Designing a nanobody against a Chloroflexota SCP2 domain-containing protein

The starting design is a 113-residue nanobody, modelled against a patch of helix, strand and loop on an SCP2 domain-containing protein from Chloroflexota. All structures and binding outcomes here are computational estimates, and none has been measured. Residues are numbered sequentially along each chain, without an antibody numbering scheme.

Target sequence: MAVFKDSQQFYDTVGELMQRAKTDPAIGPKIAKSGVIIQFKYTDPEAMTTVNAKAKPTQPGAFVDVVNGPTDLKPDIQMTMQADVAHQFWQGKLNLVEALAKKKIILKGNQLKVLGLLPAVEPLYKKYPELLKEKGMENLISN

Starting nanobody: QVQLQESGGGLVQPGGSLRLSCAASGTTFAGHLTGWYRQAPGKERELVASILSADNTGYAESVEGRFTISRDNVKNTLYLQMNSLKPEDTAMYYCRDLNTESWGQGTQVTVSS

The predicted pose of the binder on its target:
């Protein structure tokens, strides 16, 4: 059974995590150093999040721009996965290298950029379950 | 037991070329994320090239356009073709299978005038 009811619930959780990361001084600057546009394409439900570290951020206090939903931006790196895989990843339950080998995550583009970002996003593994609790979705934790 | 054996390092003048090889036993490279790291004296080890498949490679900006990673899944061997070598490429080069987290012993590349 899919974790998320619909795309809106996905954006309210995983999508919101990304929006919070863009202004987090412990995380945002490290993502900005990547200098690339990374697009995440999700299925079941369908969703899309695009992180733009290539251009100057457009919002006060942001280190990068984050777009939840369709965009005309052309990504340097595209990662495709089921939404449930993203849910497992942000709980710290998924090894990226294994997921790539098993094709649970399909990556197009420069793997070094993604691998280099893994330490930078590690604090989000704690923040994602906290976000789920804030939204009254504790029942999704560990699924 | 996984064993990775690098070869092909040496001394070369600036602008020269070298081809590194890494033969694996105890594991199969096919389907794995594999790559080359390097460590210059006094520096941390850095990933310079990686390959998941022939159509899925990645390079550090410092080597892009000069280095080419490839893999022969039949021979179970990873390669790094290094062209237009510069003194800053001087380092110990290591093969790694990121799926098994295995390292080779390293092969020295020295670029010196």
């Amino acid at each position: 059974m899919a974790v998320f009811k619909d795309s809106q619930q996905f954006y309210d959780t995983v999508g919101e995590l990304m929006q919070r990361a863009k202004t987090d001084p412990a995380i945002g600057p490290k993502i900005a150093k990547s200098g690339v546009i990374i697009q995440f394409k999700y299925t079941d439900p369908e969703a899309m999040t695009t992180v733009n570290a290539k251009a100057k951020p457009t919002q006060p206090g942001a280190f990068v721009d984050v777009v939840n939903g369709p965009t005309d931006l052309k990504p340097d790196i595209q990662m495709t996965m089921q939404a449930d895989v993203a849910h497992q990843f942000w709980q710290g339950k998924l090894n990226l290298v294994e997921a790539l080998a098993k094709k649970k995550i399909i990556l197009k583009g420069n793997q070094l950029k993604v691998l280099g970002l893994l330490p930078a996003v590690e604090p989000l593994y704690k923040k994602y379950p906290e976000l789920l609790k804030e939204k009254g979705m504790e029942n999704l934790i560990s699924n | 037991q996984v064993q990775l054996q690098e070869s092909g390092g040496g001394l070369v003048q600036p602008g020269g070329s070298l081809r590194l090889s890494c033969a694996a036993s105890g594991t199969t490279f096919a389907g794995h994320l594999t790559g080359w790291y390097r460590q210059a004296p006094g520096k941390e080890r850095e990933l310079v090239a990686s390959i998941l498949s022939a159509d899925n490679t990645g390079y550090a900006e410092s080597v892009e356009g000069r280095f080419t990673i490839s893999r022969d899944n039949v021979k179970n061997t990873l390669y790094l073709q290094m062209n237009s070598l510069k003194p800053e490429d001087t380092a110990m080069y290591y093969c790694r299978d990121l799926n098994t987290e295995s390292w080779g012993q390293g092969t020295q590349v020295t670029v010196s005038s």

The binder's Leu33, in CDR1, rests against the target's Val97, Gln111 and Leu115. In CDR3, Leu98 and Asn99 also lean on target Val97, and Asn99 hydrogen-bonds to its backbone. CDR2 is the polar part of the interface: Ser50, Asn56 and the backbone of Gly58 hydrogen-bond to target Gln111, Asn56 also reaches the backbone of target Leu107, and the backbone of Tyr59 bonds to target Asn110. From the framework, Leu47 meets target Leu112, and Glu61 forms a salt bridge with target Lys113.

Each candidate edits the working design, the best one so far, and is compared with it. Edited residues always belong to the binder.

Q: What happens when Ser53 goes to Glu and Tyr59 to Asn, both in CDR2?

A: The candidate outperforms the starting design in silico. Ser53 has no lasting contact with the target, whereas the negatively charged Glu53 forms a salt bridge with Lys103 in a target loop. Position 59 keeps its hydrogen bond to target Asn110, which uses the binder's backbone. The new charge pair is a plausible source of the gain, but the edits come together, so neither can take the credit. Both enter the working design.

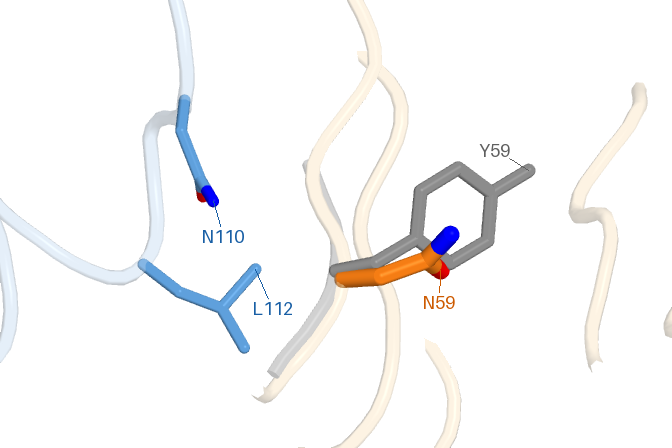
Tyr59 to Asn near target Asn110 and Leu112, with the old side chain gray, the new one orange and target residues blue. Throughout, dashed lines are the polar contacts of just the one model drawn; a bond that most other predictions lack is treated as absent in the text.

Q: How does the design fare with Asn59 back to Tyr and, in CDR3, Asn99 to Thr?

A: By the model, it is less likely to bind. Position 59 again keeps its backbone bond to target Asn110. Thr99, however, loses the hydrogen bond and packing that Asn99 has with target Val97, and only grazes Val97 and Ala101. Its short, branched side chain may lack the reach, though the edit at 59 could also contribute. Neither edit is kept.

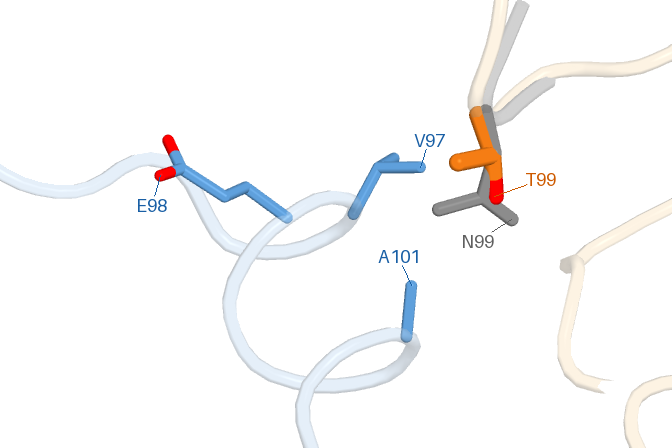
Asn99 to Thr beside target Val97, Glu98 and Ala101.

Q: What about Gly58 to Thr in CDR2 together with Leu98 to Pro in CDR3?

A: This pair underperforms badly in silico. In the working design, the Gly58 backbone bonds to target Gln111 and Leu98 lies against target Val97. The candidate cannot be placed reliably on the target, so its contacts are unknown. Threonine adds bulk where there was no side chain, and proline restricts the backbone while removing leucine's reach. Either could be responsible, and both are dropped.

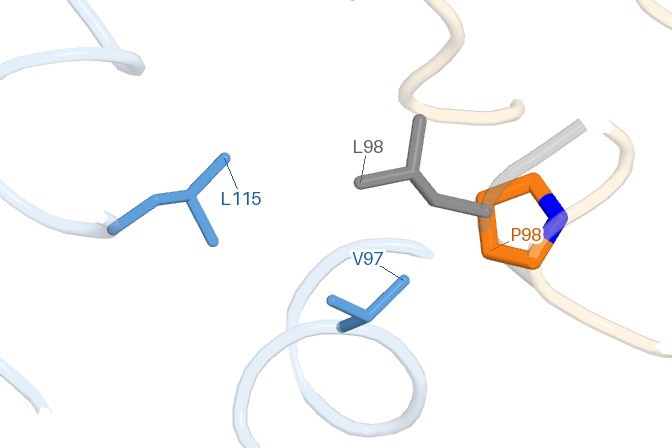
Leu98 to Pro, overlaid on the working design's pose, with target Val97 and Leu115.

Q: What follows from Ser50 to Tyr in CDR2?

A: Binding becomes far less likely, by the model. Ser50 hydrogen-bonds to target Gln111, and with Tyr50 no dependable arrangement of the complex emerges. Both residues carry a hydroxyl, but tyrosine holds it beyond a large ring, which probably crowds a spot suited to a small polar group. Ser50 stays.

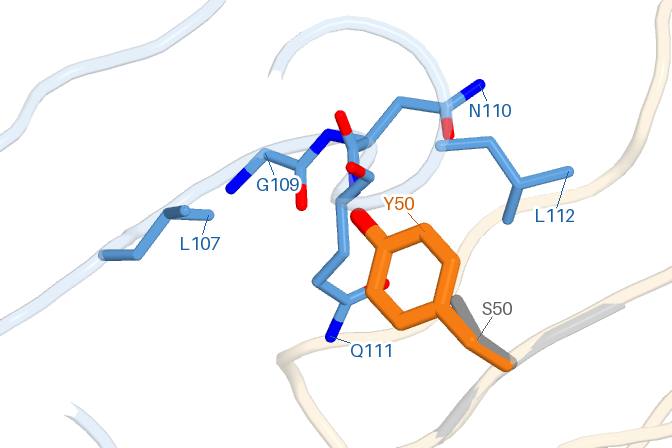
Ser50 to Tyr, overlaid on the working design's pose, with target Leu107 and Gly109 through Leu112.

Q: How does Leu98 to Trp compare?

A: It underperforms the working design by a wide margin in silico. Leu98 sits against Val97 on a target helix, while the tryptophan variant has no trustworthy pose. Both side chains are hydrophobic, so the likely difficulty is fitting a broad, rigid ring system into leucine's place. The edit is discarded.

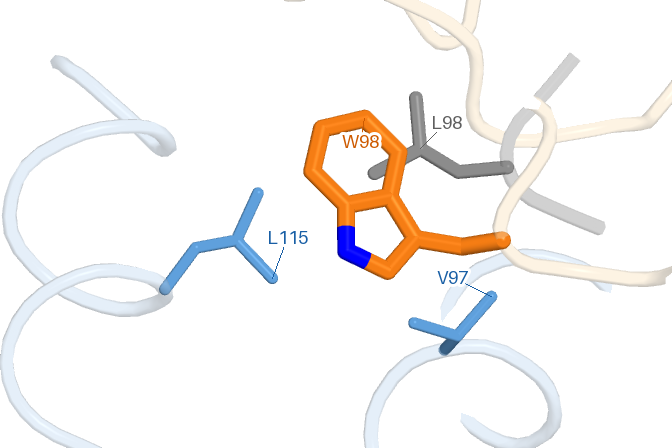
Leu98 to Trp near target Val97 and Leu115.

Q: And Asn99 to Tyr, one position along?

A: The model rates this candidate more likely to bind. Asn99 contacts target Val97 through packing and a hydrogen bond. Tyr99 gives up that bond but spreads across Val97, Glu98 and Ala101 of the target helix, and the binder's Leu52 gains a contact with target Leu100. The wider buried surface appears to be worth more than the lost bond. Tyr99 joins Glu53 and Asn59 in the working design.

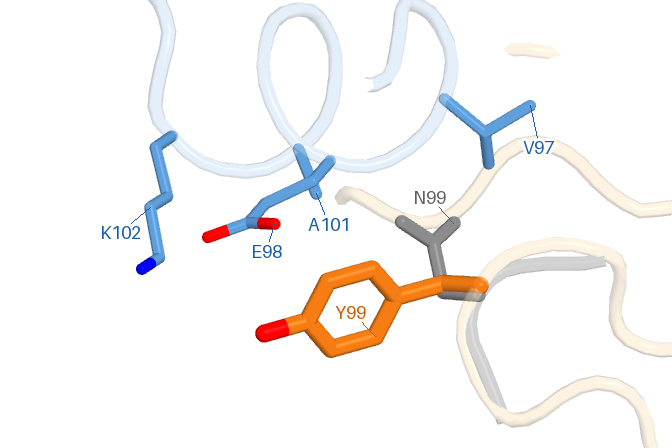
Asn99 to Tyr beside target Val97, Glu98, Ala101 and Lys102.

Q: What does Thr57 to Leu do in CDR2?

A: In silico, it heavily underperforms. Thr57 only brushes target Gly109, Asn110 and Gln111, yet with Leu57 the model finds no convincing placement. Such light contacts do not explain the result. Because position 57 lies between two binder residues that bond to target Gln111, the edit may disturb the shape of that segment. Thr57 is retained.

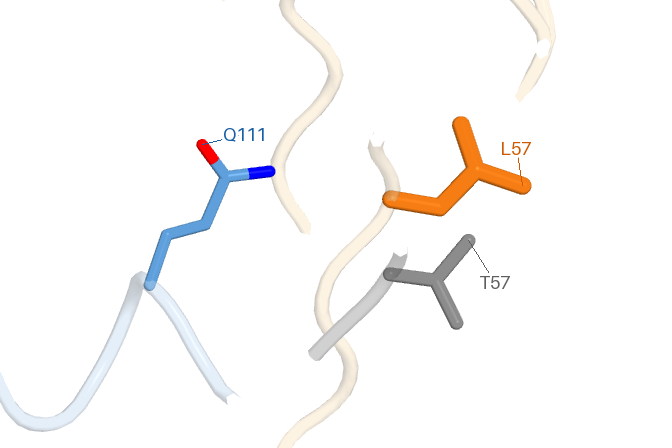
Thr57 to Leu near target Gln111.

Q: What is the effect of Asn56 to Asp combined with Asn59 to Tyr?

A: The candidate is much less likely to bind, according to the model. Asp56 keeps the hydrogen bonds to target Gln111 but loses the one to the backbone of Leu107, in a target strand. Tyr59 retains the backbone bond to target Asn110. Asparagine's amide can donate a hydrogen bond to a backbone carbonyl and charged aspartate cannot, which may account for the loss, although the two edits are not separated here. Neither is carried forward.

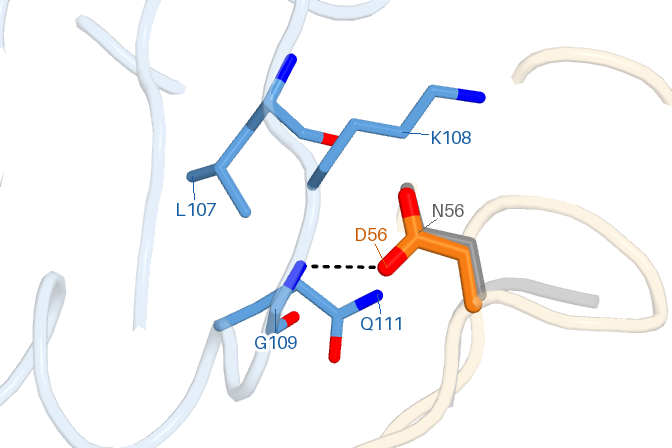
Asn56 to Asp with target Leu107, Lys108, Gly109 and Gln111.

Q: How does the design respond to Leu33 to Ser in CDR1?

A: It underperforms sharply in silico. Leu33 nestles against target Val97 and Gln111, in a largely hydrophobic part of the site, and the serine variant yields no reliable complex. A small polar side chain presumably leaves this space unfilled. The working design keeps Leu33.

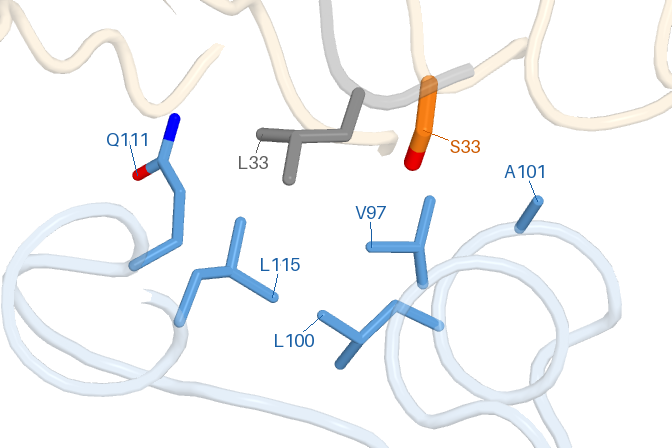
Leu33 to Ser among target Val97, Leu100, Ala101, Gln111 and Leu115.

Q: What comes of Glu53 to Arg along with Asn56 to Asp?

A: The model makes binding far less likely. Before the edits, Glu53 pairs with target Lys103, and Asn56 bonds to target Leu107 and Gln111; afterward, the pose is too uncertain to read. Arginine would bring a positive charge toward a lysine, and aspartate again removes the amide donor. Both are plausible costs whose shares are unknown, and both edits are set aside.

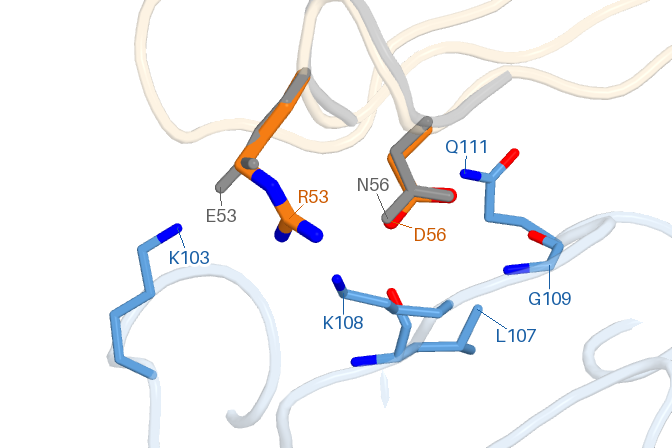
Asn56 to Asp and Glu53 to Arg, overlaid on the working design's pose, with target Lys103, Leu107, Lys108, Gly109 and Gln111.

Q: Where does Leu98 to Lys leave the design?

A: It is far less likely to bind, by the model. Leucine's contact with target Val97 gives way to a complex with no credible pose. Burying a charged amine beside valine would be costly. Taken with the tryptophan result, this suggests that the position needs both a nonpolar side chain and a close fit, and Leu98 remains.

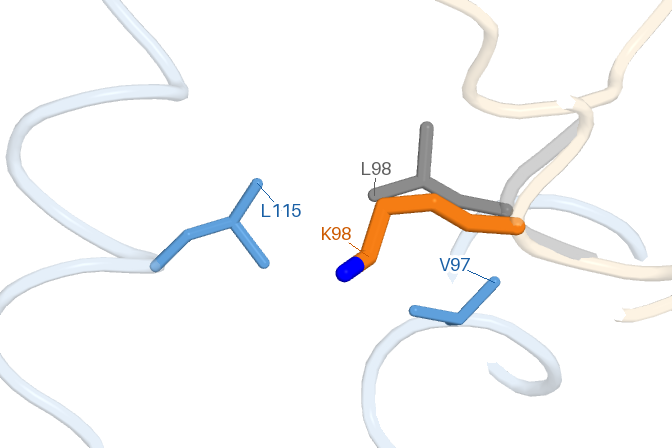
Leu98 to Lys near target Val97 and Leu115.

Q: How do Thr57 to Val and Tyr99 to Arg perform together?

A: They underperform severely in silico. Val57 skims target Gly109, Asn110 and Gln111 just as threonine does. Arg99 gains a salt bridge with target Glu98 and still lies against Ala101, but its packing on Val97 disappears, as does the contact between binder Leu52 and target Leu100. An exposed salt bridge may be poor compensation for that packing, though the missing hydroxyl at 57 could matter too. Neither edit is adopted.

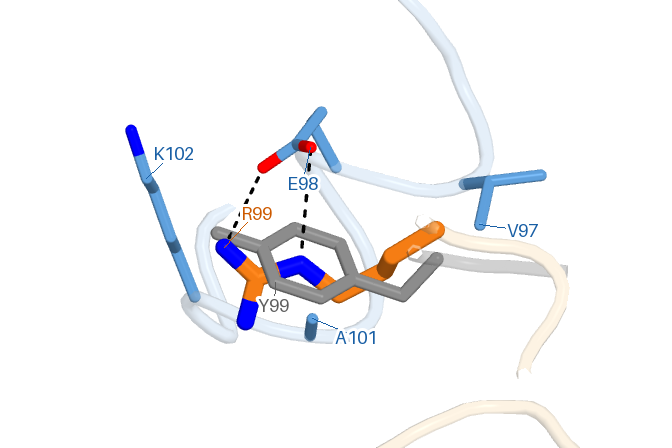
Tyr99 to Arg beside target Val97, Glu98, Ala101 and Lys102.

Q: What happens with Leu33 to Tyr plus Leu98 to Met?

A: By the model, the chance of binding drops steeply. Both leucines press on target Val97, and with both replaced the binder has no well-defined position. Tyrosine may be too bulky, or flexible methionine may fit less snugly than branched leucine, but the pair cannot distinguish these explanations. Both leucines stay.

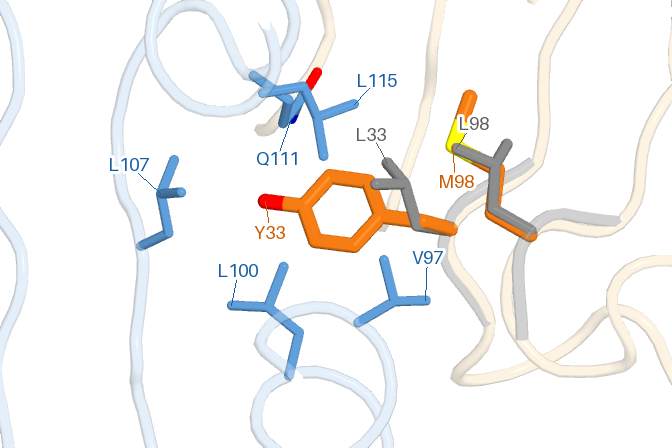
Leu33 to Tyr and Leu98 to Met, overlaid on the working design's pose, with target Val97, Leu100, Leu107, Gln111 and Leu115.

Q: What does Gly31 to Tyr bring to CDR1?

A: This candidate underperforms in silico. Gly31 makes only glancing contact with target Leu100 and Ala101, while Tyr31 lies against target Lys103. The added contact does not explain the decline. The ring might interfere with that lysine's pairing with binder Glu53, or the loop might need glycine's flexibility. Gly31 is kept.

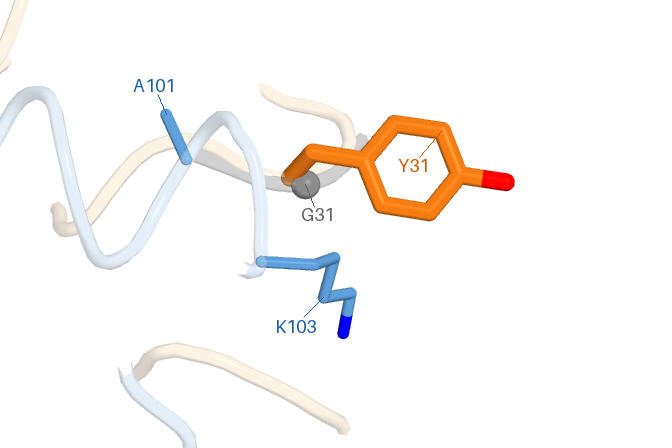
Gly31 to Tyr near target Ala101 and Lys103.

Q: How does Asn56 to Ser turn out?

A: It is less likely to bind, by the model. Like aspartate, Ser56 preserves the bonds to target Gln111 and loses the one to the backbone of target Leu107. Serine is probably too short to span both. With no second edit involved, this result supports the value of asparagine's bridging role, and Asn56 stays.

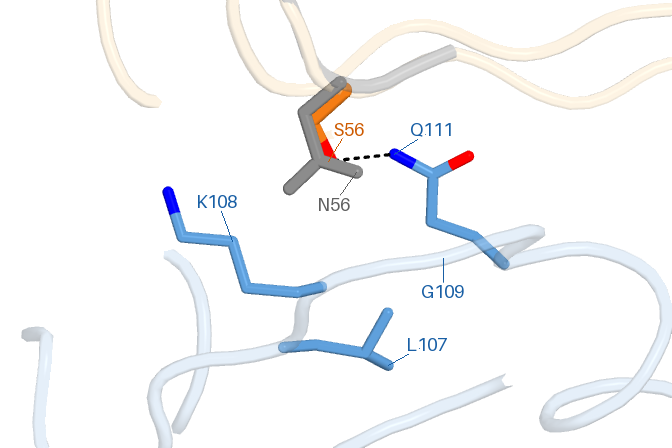
Asn56 to Ser with target Leu107, Lys108, Gly109 and Gln111.

Q: What is the result of Ala54 to Pro in CDR2?

A: The candidate outperforms the working design in silico. Neither alanine nor proline holds a steady contact with the target, and the backbone bond from binder Gly58 to target Gln111 is lost, so the contacts do not explain the gain. Proline may stiffen CDR2 in a shape that suits the site. The edit is kept.

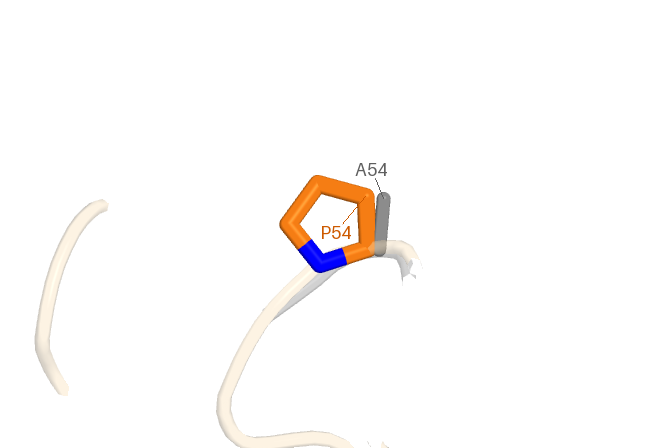
Ala54 to Pro, with no target residue close enough to be drawn.

The best design overall carries Ser53 to Glu, Ala54 to Pro, Tyr59 to Asn and Asn99 to Tyr. It far outperforms the starting design in silico, and its interface is predicted with confidence.

Final nanobody: QVQLQESGGGLVQPGGSLRLSCAASGTTFAGHLTGWYRQAPGKERELVASILEPDNTGNAESVEGRFTISRDNVKNTLYLQMNSLKPEDTAMYYCRDLYTESWGQGTQVTVSS

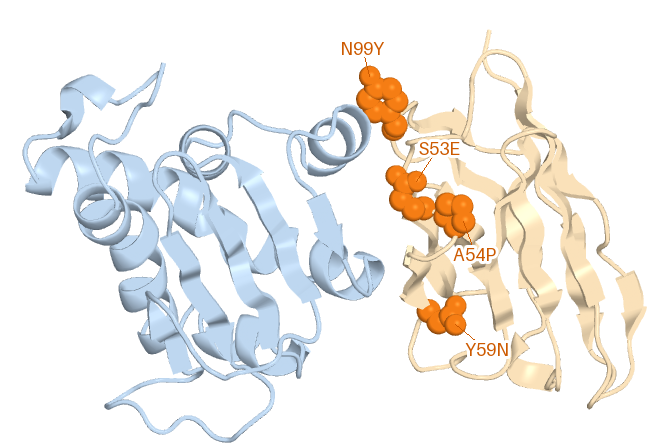
The whole final complex, with the target pale blue, the binder pale orange and side chains that differ from the start as orange spheres.

Against this target, the predictions favor close nonpolar packing around the helix bearing Val97. That means leucines at binder positions 33 and 98, tyrosine at 99 lying across target Val97, Glu98 and Ala101, and binder Leu52 against target Leu100 and Gln111. Beside this patch, they favor compact polar residues: binder Ser50 bonding to target Gln111, and binder Asn56 linking Gln111 to the backbones of target Leu107 and Gly109. Binder Asn59 reaches target Asn110 through its backbone, and proline is preferred to alanine at 54.

Acidic side chains at binder positions 53 and 61 meet target Lys103 and Lys113, and binder Leu47 covers target Leu112, although 47 and 61 are never varied. The predictions argue against bulky rings at binder positions 31, 50 and 98, lysine at 98, serine at 33, leucine at 57 and giving up the amide at 56. They also caution that a new contact, even a salt bridge, need not make a better design.